# A minibinder against a YaeB/AF_0241 family methyltransferase

Methyltransferase target (possibly one domain of the protein): MITYKVNSIGTIYNNEKGAFIQLEAAYIPALRALDGFSHINVLWWFSDFDNTDFRSVLETEQPYKNAPEKMGIFATRSPVRPNPIALSVVEIINIDYMNGMIQIAYIDANDKTPILDIKPYTPSLDRVENPNVPDWCSHWPHSLEESASFAWENEFNF

Starting binder, 64 residues: SEVLKKFRNLLGTMASHRGIKAGEVIRRMYDKFPPEIQEFLDSLPNLEGLSARQILKKFMERFR

Here is the predicted structure of the unmutated complex.
């Protein structure tokens, strides 16, 4: 089995002062020209799910009320998956270029979580105008903003 | 056990959704869970304030 090396480029700090991405000093130059983008894609590591048992999971049983009885893990965004990589679109509040710190509006990551990569969000690369989804999730919100107020607790199955 | 695996999967699924108040959701679903899950949940201080990832971490610690 071929493995690839990925370096953590920084750390998420998420506490009562806010949410921040602190880059390692070596990667601070990579922030050049990021100003002006309101949003970025952040790839980060689900550290708490990085073990053999969780990374061997390939299927899950009907996690949503109207979903198929069994779903492959790639049809979900669960952190319990072969490579526990998270992908989040986050809003930039401020960039401190001197110290390599990005203040962001929100990220659902634990304090001190490592990040793997940052990419600018652009509509031309990241937005599909009219995507199709299975009928069982066709009523889900159509944007990140609308998702924040949606009653997700009604979608889960147990 | 199968029920423990099913609960872990529920928590994992909840953890994939942004902004979910998982502790509150789990509290509202409490009566659907079998006794061993209910006992686990009863052992958690301040369940309503916990995220899905926090609950899952504590679950893994208990049942590993």
């Amino acid at each position: 089995m071929i493995t690839y090396k990925v370096n953590s480029i920084g750390t998420i700090y998420n506490n009562e002062k806010g949410a921040f991405i602190q880059l390692e000093a070596a990667y601070i130059p990579a922030l050049r020209a990021l100003d002006g983008f309101s949003h970025i894609n952040v790839l980060w590591w689900f550290s708490d799910f990085d073990n053999t048992d969780f990374r061997s999971v390939l299927e899950t049983e009907q996690p949503y009320k109207n979903a198929p009885e069994k779903m492959g893990i790639f049809a979900t965004r669960s952190p319990v998956r072969p490579n526990p990589i998270a992908l989040s679109v986050v809003e930039i509040i401020n960039i401190d270029y001197m110290n390599g710190m990005i203040q962001i509006a929100y990220i659902d990551a634990n304090d001190k979580t490592p990040i793997l990569d940052i990419k600018p969000y652009t509509p031309s690369l990241d937005r599909v105008e009219n995507p199709n989804v299975p009928d069982w999730c066709s009523h889900w919100p159509h944007s990140l903003e609308e998702s924040a107020s949606f009653a997700w607790e009604n979608e889960f199955n147990f | 056990s199968e029920v423990l695996k099913k609960f872990r999967n529920l928590l994992g699924t909840m953890a994939s959704h942004r902004g979910i108040k998982a502790g509150e959701v789990i509290r509202r679903m409490y009566d659907k869970f079998p006794p061993e899950i209910q006992e686990f949940l009863d052992s958690l201080p301040n369940l309503e304030g916990l995220s899905a990832r926090q609950i899952l971490k504590k679950f893994m610690e208990r049942f590993r």

The site combined aromatic surfaces with charged edges. The binder's first helix lay against target Phe156 and Phe158, and the following loop reached target Tyr64, Arg77, Tyr106 and Trp152. Its second helix met target Glu153, and its fourth met Asp48, Phe49 and Asp108. All structures and binding outcomes here were predicted by computation, and none was measured in an experiment.

## The first helix, the loops and their neighbors

The first variant changed valine 3 to alanine and serine 16 to arginine. Computed binding went down, and no reliable pose emerged. Val3 had only grazed target Phe158, while Ser16 had rested on target Arg77. Placing one arginine beside another may have caused repulsion, though neither change was tested alone.

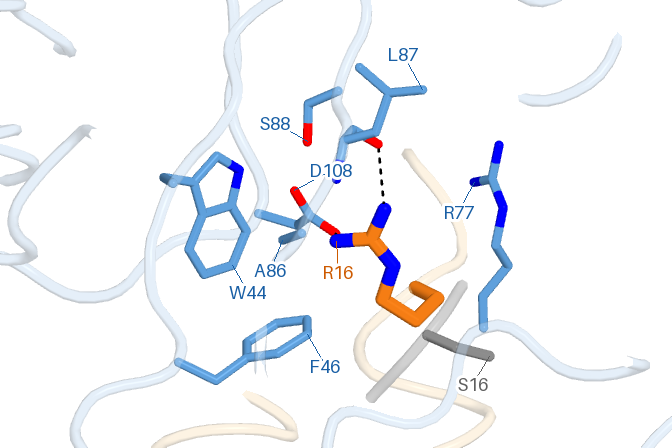
Serine 16 to arginine near target Arg77 and Asp108, with the old side chain gray, the new one orange and target residues blue. Throughout, dashed lines are the polar contacts of just the one model drawn; the text follows the consensus of the predictions, so the two can differ.

Changing isoleucine 20 to tryptophan and phenylalanine 33 to leucine lowered computed binding and left the pose uncertain. Ile20 had packed against target Trp152 and Phe156, and Phe33 against target Phe158. The bulky indole may have crowded the first patch, or leucine may have covered the second poorly.

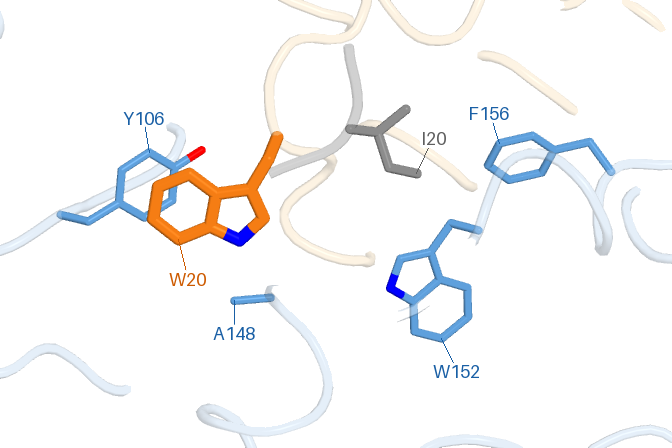
Isoleucine 20 to tryptophan, beside target Trp152 and Phe156.

With asparagine 9 changed to aspartate and methionine 60 to leucine, computed binding held steady. Aspartate preserved the hydrogen bond to target Thr60. In the fourth helix, leucine kept methionine's contact with target Phe54 and traded Asp48 for Phe49. Both replacements apparently did much the same work as the originals.

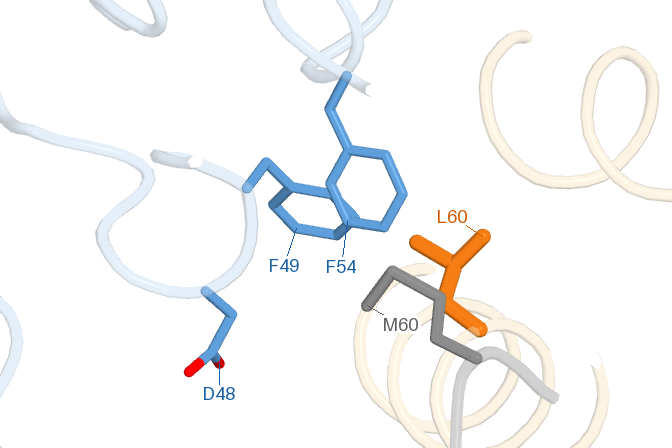
Methionine 60 to leucine, near target Asp48, Phe49 and Phe54.

Phenylalanine 7 to valine also left computed binding about level. The smaller side chain still touched target Phe158, suggesting that this contact did not require a ring. Elsewhere, binder Lys5 gained a salt bridge to target Glu61, without evident benefit.

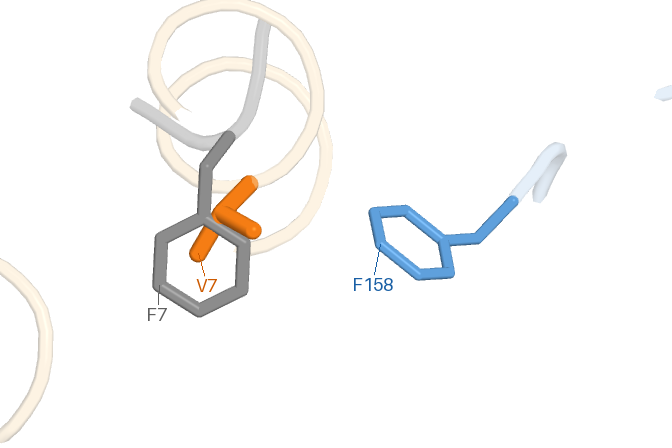
Phenylalanine 7 to valine, beside target Phe158.

When histidine 17 became phenylalanine and methionine 29 became tryptophan, computed binding fell and the complex could not be modelled with confidence. His17 had sat among target Tyr64, Trp140, Trp152 and Phe156, hydrogen-bonding to the tyrosine. Phenylalanine offers a ring but cannot make that bond. Met29 had scarcely reached target Phe158, and added bulk there could also have been responsible.

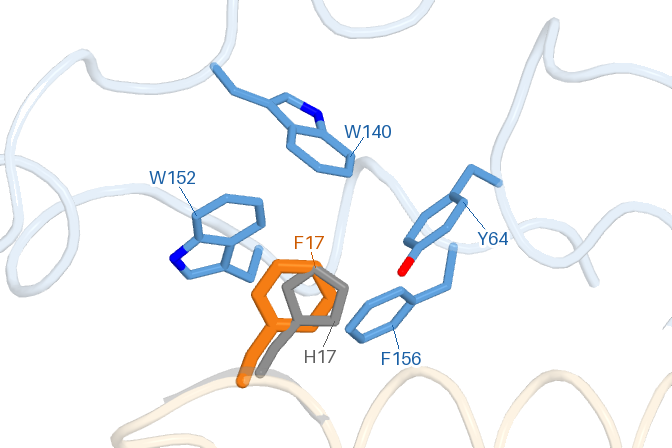
Histidine 17 to phenylalanine, among target Tyr64, Trp140, Trp152 and Phe156.

Serine 16 to glutamate made little difference to computed binding. Glutamate extended serine's contact with target Arg77 to Thr76 and Ser78, and hydrogen-bonded to the backbone of Arg77 and Ser78. Meanwhile, binder Asn9 lost its bond to target Thr60. Position 16 evidently had room for a longer side chain, so charge seemed a likelier problem than length for the earlier arginine. The starting sequence remained the best design so far.

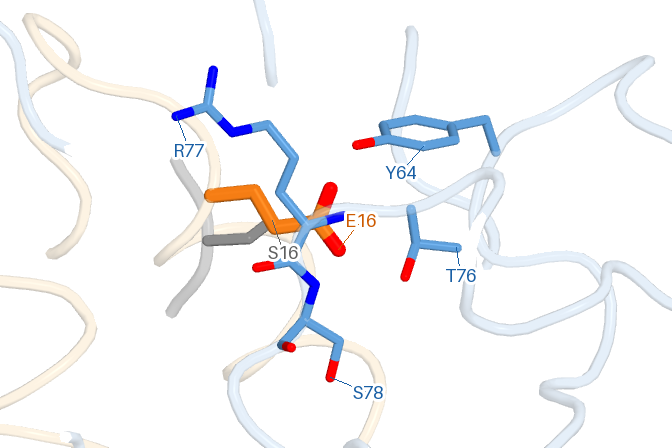
Serine 16 to glutamate, near target Thr76, Arg77 and Ser78.

Glycine 12 to valine raised computed binding. Glycine had barely brushed target Ser78 and Pro79, whereas valine packed against Val80. Its branched, nonpolar side chain probably filled vacant space against a hydrophobic partner. Binder Arg53 also gained contact with target Phe49, and binder Glu2 no longer lay near the like-charged target Glu61. This variant became the best design so far.

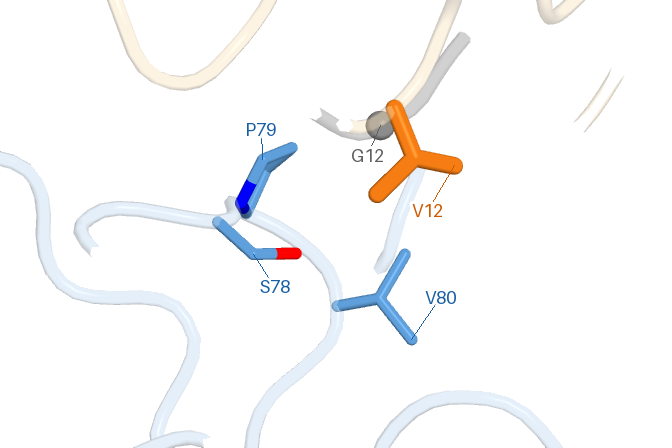
Glycine 12 to valine, beside target Ser78, Pro79 and Val80.

## The fourth helix and the flanks of the site

Computed binding stayed about the same after arginine 28 and leucine 56 were both changed to lysine, and the pair was not kept. Lys28 maintained the salt bridge to target Glu153. Lys56 rested on target Phe49 as leucine had, presumably using the nonpolar stretch of its side chain.

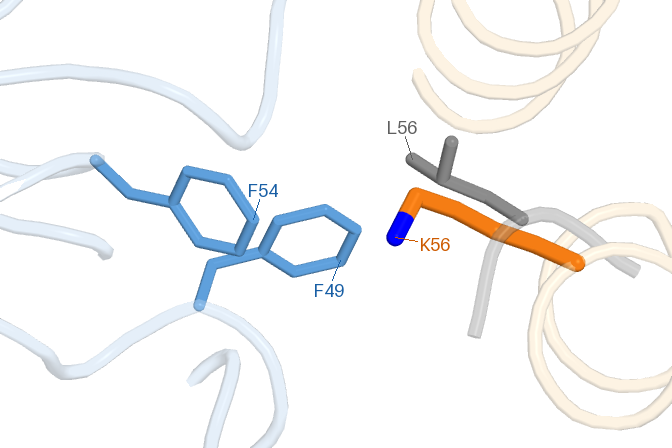
Leucine 56 to lysine, near target Phe49 and Phe54.

A variant changing glycine 19 to glutamate and arginine 53 to methionine sent computed binding up, and both changes were carried forward. Glycine had hardly touched target Tyr106 and Asp108, while glutamate packed on target Leu144 and Ser147. Met53 retained arginine's packing against target Trp44, Phe46, Phe49 and Asp108. It gave up the salt bridge and hydrogen bond to Asp108, and its backbone bonded to target Asn110. An uncharged side chain may have suited this largely aromatic pocket, but the new reach of Glu19 could equally have explained the gain.

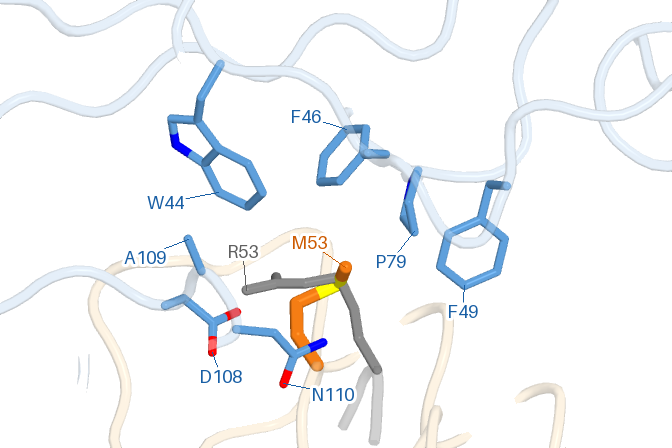
Arginine 53 to methionine, among target Trp44, Phe46, Phe49 and Asp108.

Isoleucine 20 to methionine, together with alanine 52 to glutamate, increased computed binding and gave a new best design so far. Met20 lay on target Trp152 and Phe156 as isoleucine had, perhaps fitting them better through its flexibility. Glu52 packed against target Asp108, which alanine had only skimmed, despite their like charges. Elsewhere, binder Val12 reached target Phe49 and binder Glu19 reached target Ala148. The contacts did not reveal which change helped.

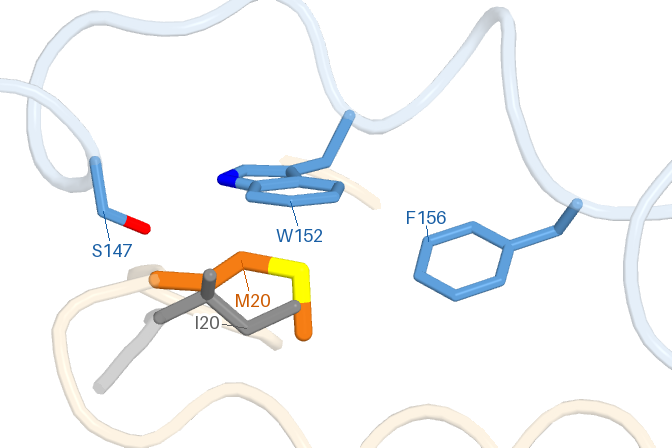
Isoleucine 20 to methionine, beside target Ser147, Trp152 and Phe156.

## The loops facing Tyr64, Tyr106 and Trp152

Computed binding dropped sharply when histidine 17 was changed to methionine and serine 51 to histidine. Met17 still touched target Trp140 and Trp152 but lost both the packing and the hydrogen bond with Tyr64. His51 kept serine's bond to the backbone of target Asp108 and spread onto Ala109 and Asn110, while binder Val12 lost target Phe49. Both replacements tried at position 17 removed its polar ring, which pointed to a role for the Tyr64 bond, although each came with a second change.

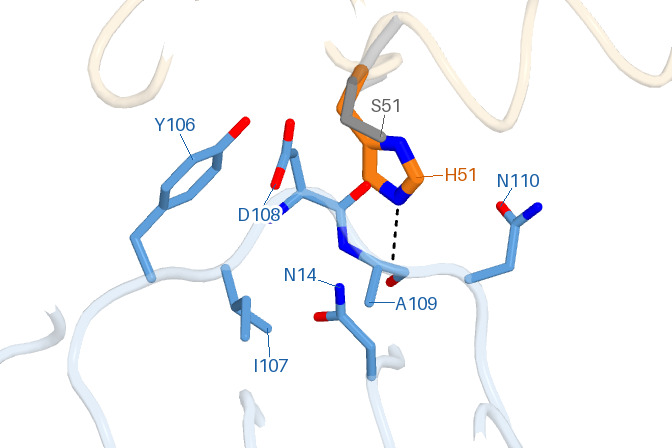
Serine 51 to histidine, near target Asp108, Ala109 and Asn110.

Methionine 20 to tryptophan, with phenylalanine 33 to arginine, drove computed binding far down and yielded no dependable pose. Met20 had covered target Trp152 and Phe156, and Phe33 had covered target Phe158. As before, tryptophan at 20 coincided with loss of the ring at 33, so crowding at one position could not be separated from poorer packing at the other.

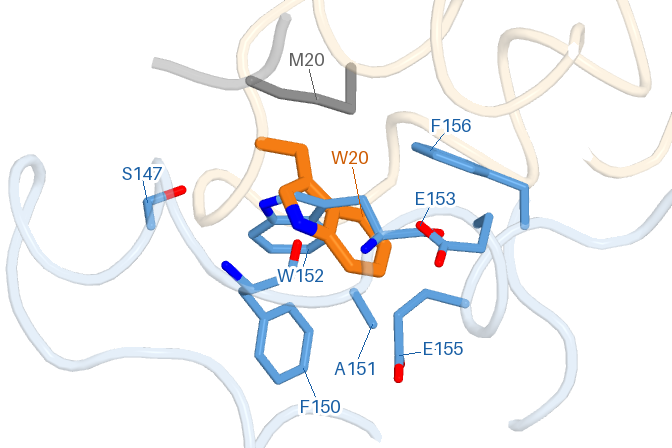
Methionine 20 to tryptophan near target Trp152 and Phe156, with the variant laid onto the earlier design's pose.

Arginine 18 to glycine brought computed binding up, and the change was kept. By this stage the arginine only grazed target Val89 and Tyr106, and glycine made similarly faint contact with Tyr106, Leu144 and Ser147. Binder Lys21 gained packing on target Tyr106, while binder Ala15 left target Pro79. Removing a long, little-used side chain may have let the loop settle, since glycine allows backbone angles that other residues resist.

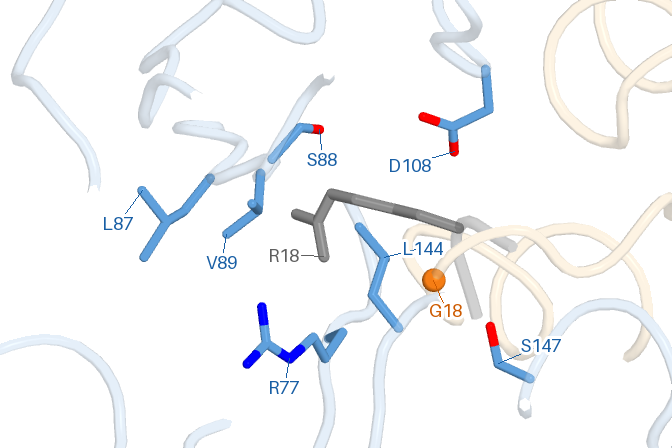
Arginine 18 to glycine, near target Val89, Leu144 and Ser147.

Changing phenylalanine 7 to methionine and glycine 18 to leucine reduced computed binding steeply. Met7 retained the contact with target Phe158. Leu18 packed on target Trp152 and Phe156, away from glycine's former neighbors. Binder His17 lost Phe156, and binder Ser16 lost target Arg77. Because position 7 had tolerated valine, a loop rearranged by leucine was the likelier cause.

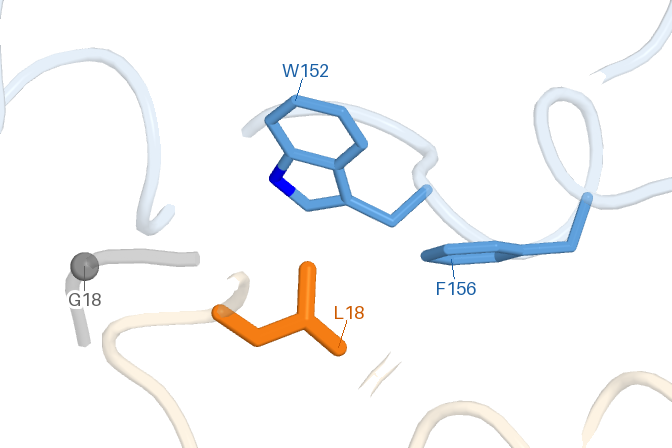
Glycine 18 to leucine beside target Trp152 and Phe156, with the old binder laid onto the new pose.

## The charged edges and nearby aromatic rings

Lysine 32 to glutamate and glutamate 52 to lysine produced a large fall in computed binding. The changes removed like-charge pairings with target Lys65 and Asp108, respectively, but neither created a salt bridge. Glu32 barely met target Phe158, and Lys52 simply packed on Asp108. Binder Val12 lost target Phe49, binder Glu19 lost target Leu144, and the backbone of binder Ser16 lost its bond to Asp108. These losses may have outweighed any electrostatic relief.

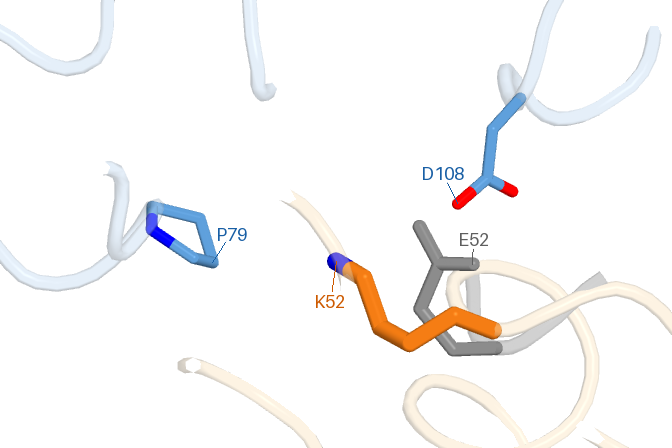
Glutamate 52 to lysine, near target Pro79 and Asp108.

With phenylalanine 7 changed to threonine and lysine 21 to histidine, computed binding went down markedly. Thr7 nearly lost touch with target Phe158, while His21 stayed on target Tyr106 as lysine had. Binder Val12, His17 and Glu19 lost target Phe49, Phe156 and Ala148, respectively. Threonine resembles the tolerated valine in size, so its polarity may have mattered, though His21 could also have shifted the loop.

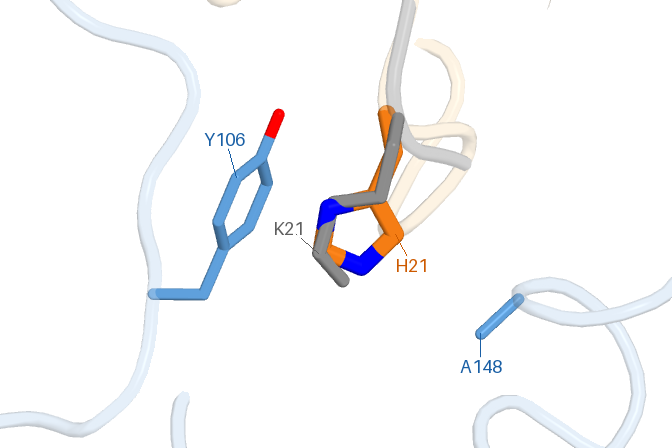
Lysine 21 to histidine, near target Tyr106 and Ala148.

## What the target wants from a binder

The best design overall carried Val12, Gly18, Glu19, Met20, Glu52 and Met53. Its computed binding was far above that of the starting binder, and its interface was predicted with confidence.

Final sequence: SEVLKKFRNLLVTMASHGEMKAGEVIRRMYDKFPPEIQEFLDSLPNLEGLSEMQILKKFMERFR

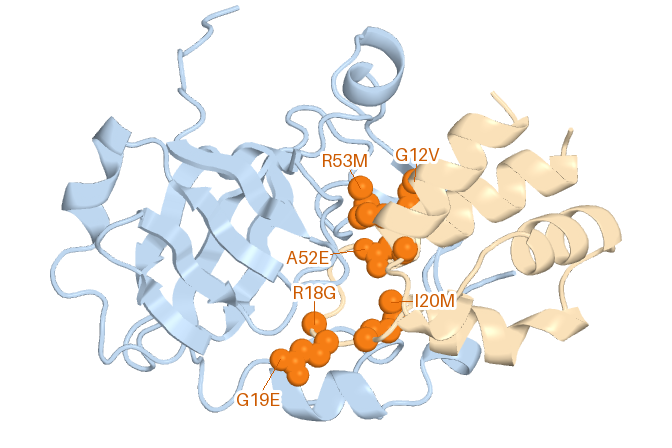
The final complex, with the target pale blue, the binder pale orange and side chains that differ from the start shown as orange spheres.

The predictions favored nonpolar cover for target Trp152, Phe156 and Phe158, supplied by binder Leu10, Met14, Met20, Phe33 and a hydrophobic residue at 7. They also favored retaining His17, whose ring both packed and hydrogen-bonded to target Tyr64. The clearest single gains came from valine at 12, against target Val80, and glycine at 18 in the loop. Support for Glu19 against target Leu144, Met53 against target Phe46 and Phe49, Met20 and Glu52 came only from paired changes. Either arginine or lysine at 28 served target Glu153.

The predictions argued against arginine at 16, leucine at 18, tryptophan at 20, threonine at 7, replacing His17 or Phe33, and reversing the charges at 32 and 52, though each was seen only alongside another change. Extra hydrogen bonds and tidier charge pairing did not by themselves raise computed binding, and the favored designs kept their packing across the aromatic surfaces of the site.